# Tuning a minibinder against beta-2-microglobulin

Target, beta-2-microglobulin from Rostroraja eglanteria: SPPQVVVYTYKPVVHGEKNTLLCHAKEFNPPNVELQLFEDGNVFSQANQTDLSFESNWKFKLTKFIELIPREDVEYSCHVMYMGKTSIYKLESF

Starting minibinder, 65 residues: GVENLSPAAKEVHAGMRARVRKAKAKGPLTMDDLQEIIDKFRPQIDKLSDEDNAILRRLLEKAYN

Here is the predicted structure of the unmutated complex.
Amino acid sequence: SPPQVVVYTYKPVVHGEKNTLLCHAKEFNPPNVELQLFEDGNVFSQANQTDLSFESNWKFKLTKFIELIPREDVEYSCHVMYMGKTSIYKLESF
Amino acid sequence: GVENLSPAAKEVHAGMRARVRKAKAKGPLTMDDLQEIIDKFRPQIDKLSDEDNAILRRLLEKAYN
């Protein structure tokens, strides 16, 4: 079961104001996953990660997150490496 | 805790514990170790109550992290 992934910020984005970017992966099995947060093509090497934990159905969940000051004109994304494939999930805006 | 497990779940716990200890003798548990343990006991896990499985999941999470 591949991960269901959502990328979001803790609060509405106001450029120049401190926020938290999160990538939440859930409902996956086997547990072998890597999550990386990006600002355009640059990985946030100092991002934090929760402990690997179970959902109630023995599938896994994992969250990668970082505190940042969102910049204008850049794209934020989560790269999810799972089962030899990389999927890219973008922080969506209107 | 473990004392609240059904007899069937206590057997699963004992089997999982033995595999965890064996794997930890070689180094920290890996995700492959975790997958292997869960897959080994999946038929028994499928027959256990929700409460038993919740206890087993918490124990295995603690062992891994």

The site combined two stretches of the target: a loop from N29 to N32, and a segment from D51 to F60 that offered the hydrophobic side chains of L52, F54, W58 and F60. All structures and binding outcomes described here came from computational prediction, and none was measured.

The binder met this surface with helices 2 and 3. Its M31, D32 and Q35 lay against the target's N29 to N32 loop, while its L34, I38, I45, L56 and L60 covered the aromatic rings. Binder N53, R57, E61 and N65 added hydrogen bonds, and Y64 rested on target L52. This design served as the current lead until a mutant improved on it.

## 1. M31L/I38W

The double replacement M31L/I38W underperformed the starting design in silico. Both positions lay in helix 2, where M31 had touched target P31, N32 and L52, and I38 had sat among target F54, W58 and F60. The mutant could not be placed reliably on the target, so its new contacts were unknown. A bulky tryptophan may have crowded the aromatic cluster, but the pairing left the cause open. Both replacements were dropped.

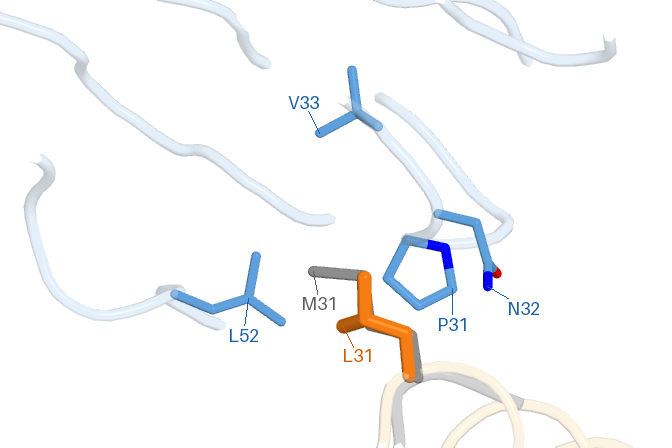
Binder replacement M31L, with the old side chain in gray, the new one in orange, and target P31, N32, V33 and L52 in blue. These views use one predicted model apiece and draw its polar contacts as dashes; the text follows the consensus of the predictions, so the two can differ.

## 2. M31Y/I45L

M31Y/I45L brought a predicted loss. This mutant put a rigid aromatic ring where flexible methionine had met target P31, N32 and L52, and it shifted the branching of the helix 2 side chain that had leaned on target W58. Either change in shape might have spoiled the fit, and no trustworthy bound structure emerged to tell them apart. The starting design remained the current lead.

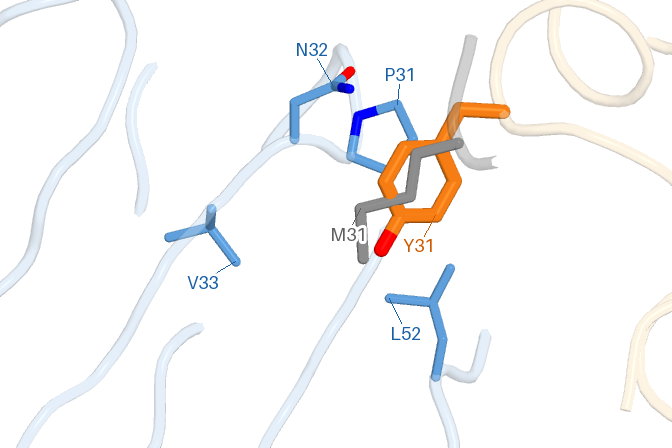
Binder replacement M31Y beside target P31, N32, V33 and L52.

## 3. L34Y/Q35L

L34Y/Q35L was computed to be strongly unfavorable. In helix 2 of the current lead, L34 had contacted target F60 and Q35 had contacted target P30. The mutant's binding mode was too uncertain to read. Tyrosine may have been too large beside F60, or leucine may have been a poor substitute for a longer, polar side chain at the target loop. Neither was kept.

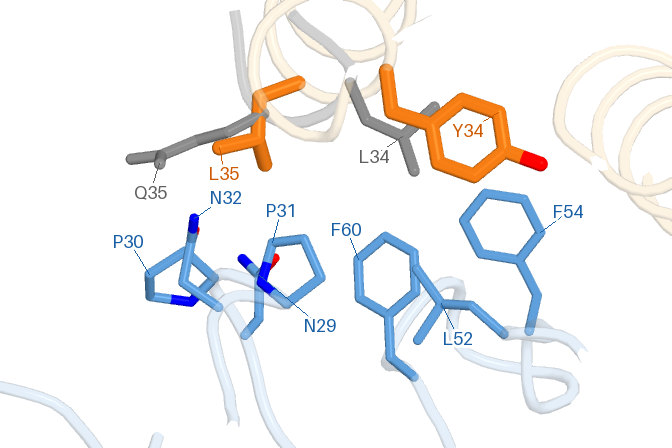
Binder replacements L34Y/Q35L with target N29, P30, P31, N32, L52, F54 and F60.

## 4. M31L/K62R

A slight predicted gain followed from M31L/K62R. Binder L31 still met target P31 and N32 but no longer reached L52, and the hydrogen bond from binder D32 to target N32 disappeared. Position 62, in helix 3, had no lasting contact as either lysine or arginine.

These contacts did not explain the gain, and neither replacement could take the credit alone. Still, leucine was evidently acceptable at position 31, which pointed to I38W as the likelier problem in the first mutant. M31L/K62R became the current lead.

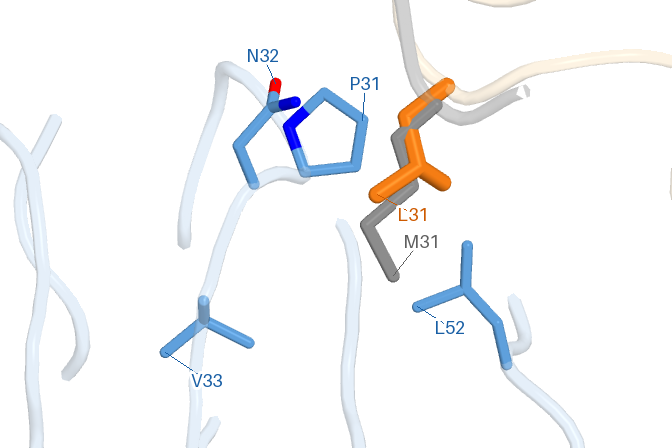
Binder replacement M31L near target P31, N32, V33 and L52.

## 5. E11R

E11R was predicted to be harmless, with no clear benefit. It reversed a charge in helix 1, where neither side chain engaged the target consistently. The hydrogen bond between binder D32 and target N32 returned without improving the outcome, suggesting that this bond mattered little. The current lead kept E11.

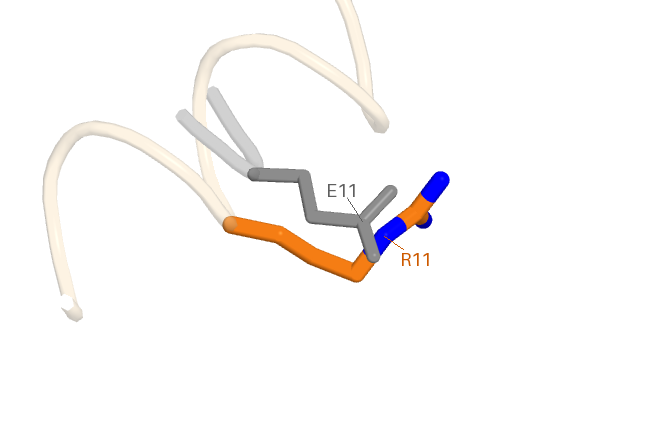
Binder replacement E11R, with no target residue near enough to draw.

## 6. L60M

L60M performed about as well as the current lead in silico. Like leucine, methionine at this helix 3 position lay against target F54, consistent with a spot that accepts either medium-sized hydrophobic side chain. Elsewhere, binder L34 reached target F54 and binder R57 reached target E55, while binder N53 stopped packing against target W58. The replacement was not carried forward.

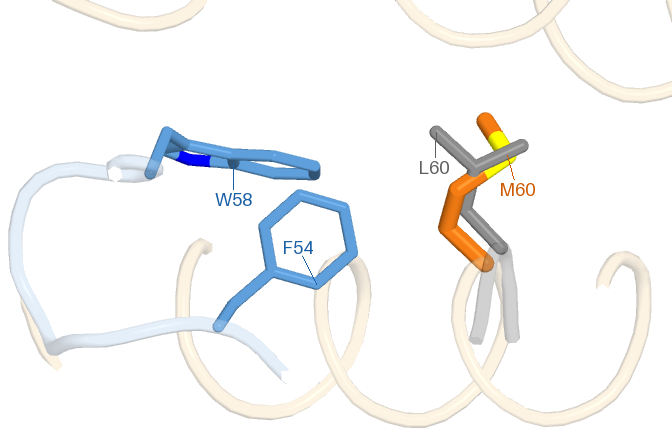
Binder replacement L60M with target F54 and W58.

## 7. R57I

R57I was predicted to destabilize the complex severely. From helix 3, arginine had stretched along target F54, S56 and W58 and formed hydrogen bonds to the backbone of target E55 and S56. With isoleucine, no dependable bound arrangement was found. A short, branched hydrocarbon has neither arginine's reach nor its hydrogen bond donors, which probably accounted for the result. R57 stayed.

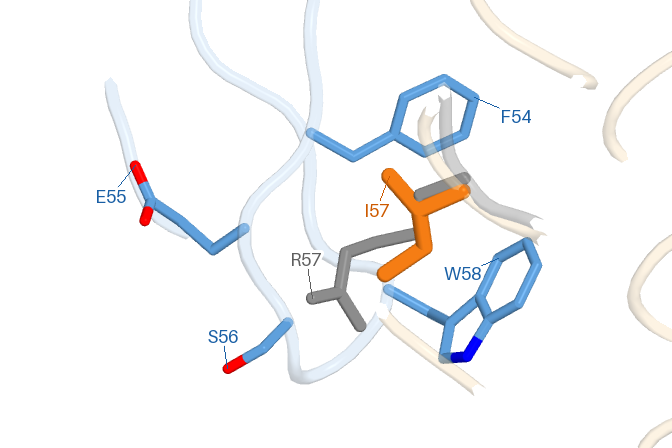
Binder replacement R57I alongside target F54, E55, S56 and W58.

## 8. A8P/K40Y

The A8P/K40Y mutant outperformed the current lead in silico. Neither position 8 in helix 1 nor position 40 in helix 2 held a steady contact with the target, before or after. However, binder L60 now touched target W58, and binder R57 gave up its hydrogen bond to the backbone of target E55. One or both replacements may have acted indirectly, adjusting how the helices settled on the aromatic patch. Both entered the current lead.

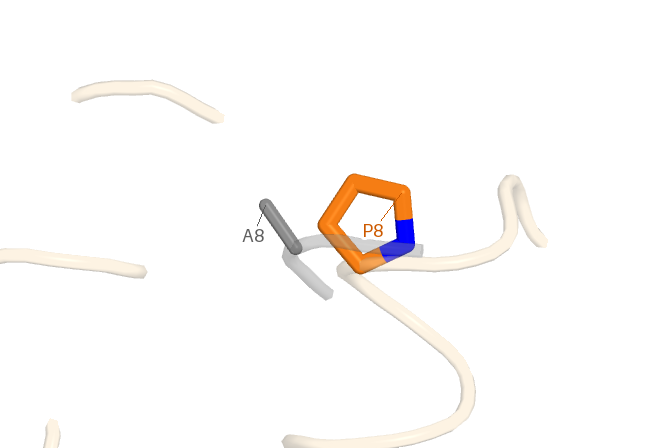
Binder replacement A8P, with no target residue within drawing range.

## 9. P28K

P28K was computed to be unfavorable. This binder loop position made no persistent target contact with either side chain, yet binder L34 lost touch with target F60, as did binder L60 with target W58. The weaker prediction may have reflected that lost packing, although it was unclear how the loop change produced it in this sequence. The current lead was unchanged.

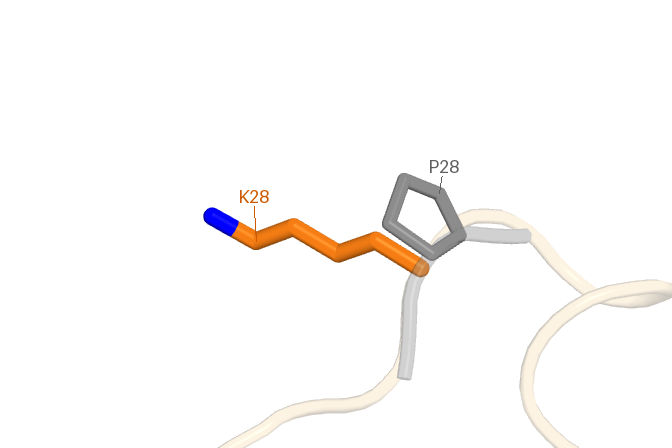
Binder replacement P28K, with no target residue close enough to show.

## 10. L31V/E61S

L31V/E61S produced a large predicted loss. Binder L31 had rested on target P31 and N32, while E61 in helix 3 had lain against target S53 and F54 and hydrogen bonded to the F54 backbone. The mutant had no convincing placement on the target. Both new side chains were shorter and may have fallen short of their partners, but their effects could not be separated. The pair was discarded.

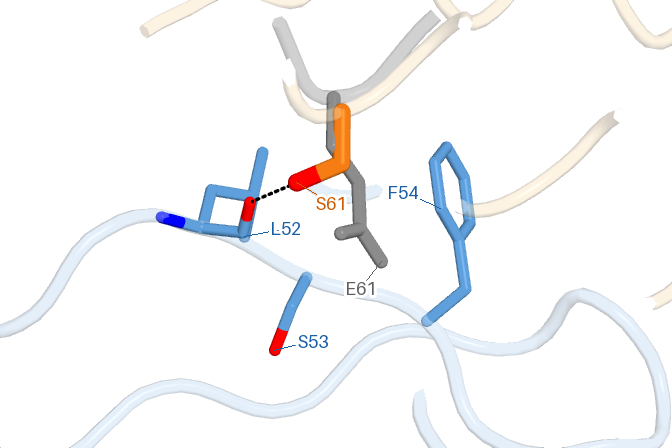
Binder replacement E61S next to target L52, S53 and F54.

## 11. M16L

M16L was predicted to be harmful. Methionine in helix 1 had only grazed target W58, and leucine made no regular contact at all. Binder L60 also slipped away from target W58, while binder R57 regained its hydrogen bond to the target E55 backbone. This reversed the exchange seen with A8P/K40Y, suggesting that packing around W58 was worth more than that bond. M16 was retained.

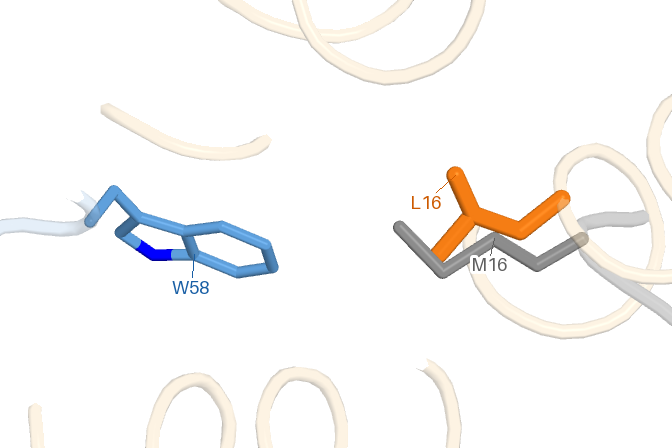
Binder replacement M16L with target W58.

## 12. L31F

L31F was computed to be neutral. Phenylalanine preserved the contacts with target P31 and N32 and extended to L52, as the original methionine had. The position thus appeared to have room for a ring, but reaching target L52 brought no evident advantage. Leucine remained in the current lead.

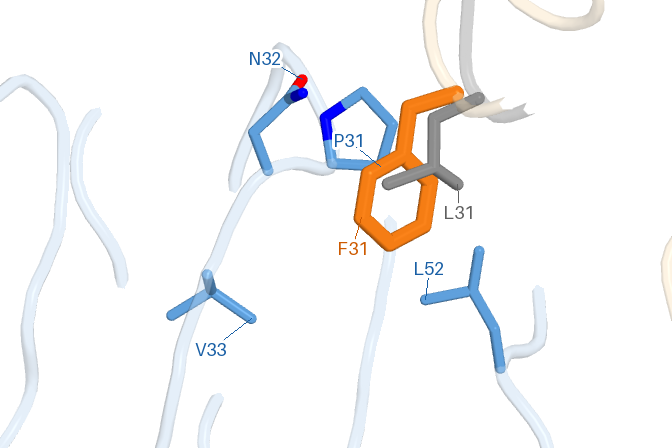
Binder replacement L31F with target P31, N32, V33 and L52.

## 13. L59F

L59F was predicted to be slightly helpful. Neither side chain at this helix 3 position was in sustained contact with the target, so the interface offered no explanation. The larger ring may have improved packing within the binder itself. The mutant became the current lead.

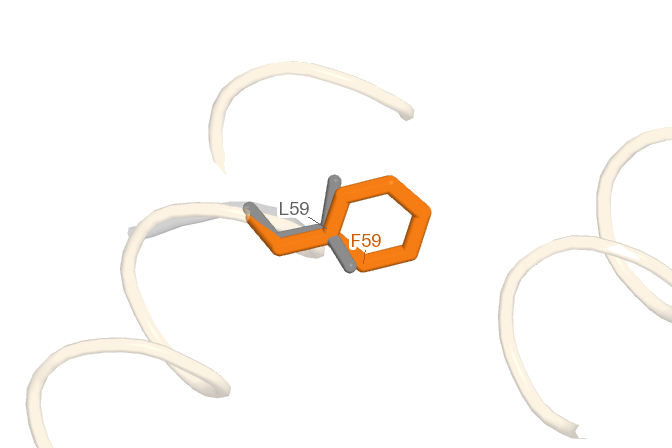
Binder replacement L59F, with no target residue near enough to appear.

## 14. P28K

P28K, now made in a binder carrying F59, gave a predicted gain and was kept. Position 28 again formed no stable target contact, and the contacts did not account for the improvement. The same replacement had been unfavorable in mutant 9, whose parent differed only in having L59. Its effect may therefore have depended on the surrounding sequence, though variation between predictions could also have contributed.

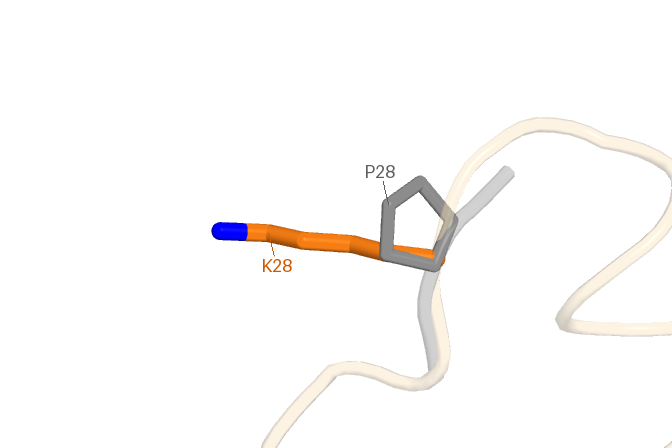
Binder replacement P28K, with no target residue in range to be drawn.

## The resulting design

Best design overall: GVENLSPPAKEVHAGMRARVRKAKAKGKLTLDDLQEIIDYFRPQIDKLSDEDNAILRRFLERAYN

This design carried A8P/P28K/M31L/K40Y/L59F/K62R and far outperformed the starting binder in silico, with moderate confidence in its predicted interface. Of the replaced residues, only L31 was in steady contact with the target.

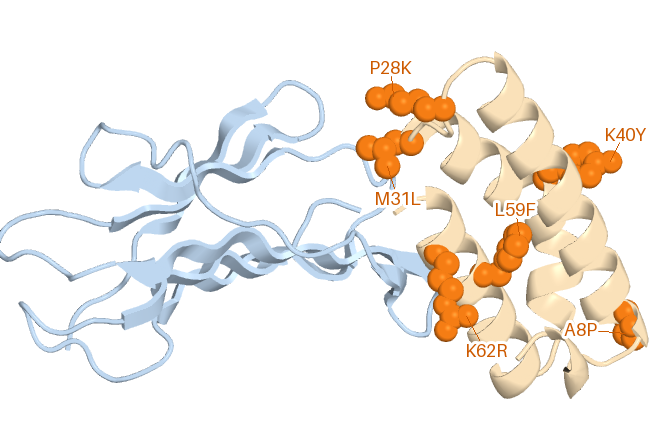
The final complex, with the target in pale blue, the binder in pale orange and the side chains that differ from the start as orange spheres.

## What this target wants from a binder

The predictions favored medium-sized hydrophobic side chains over the target's aromatic patch: binder I38 and L60 on F54 and W58, binder I45 and L56 on W58, and binder L34 on F60. Methionine was tolerated at binder position 60 and preferred over leucine at 16. Against target P31 and N32, leucine and phenylalanine served about equally at binder position 31.

They also favored long polar side chains that both packed and bonded to the target backbone, with binder R57 bonding to S56 and binder E61 to F54. Binder N65 added a bond to the target L52 backbone, while binder Q35, N53 and Y64 lay against target P31, W58 and L52, respectively.

The clearest replacement to avoid was R57I. Pairs that put larger aromatics at binder position 34 or 38, or shortened 31 and 61 together, were also disfavored, as was M31Y/I45L. The predicted gains came from preserving the central contacts while mostly varying positions outside the interface, where the value of a replacement could differ from one lead to the next.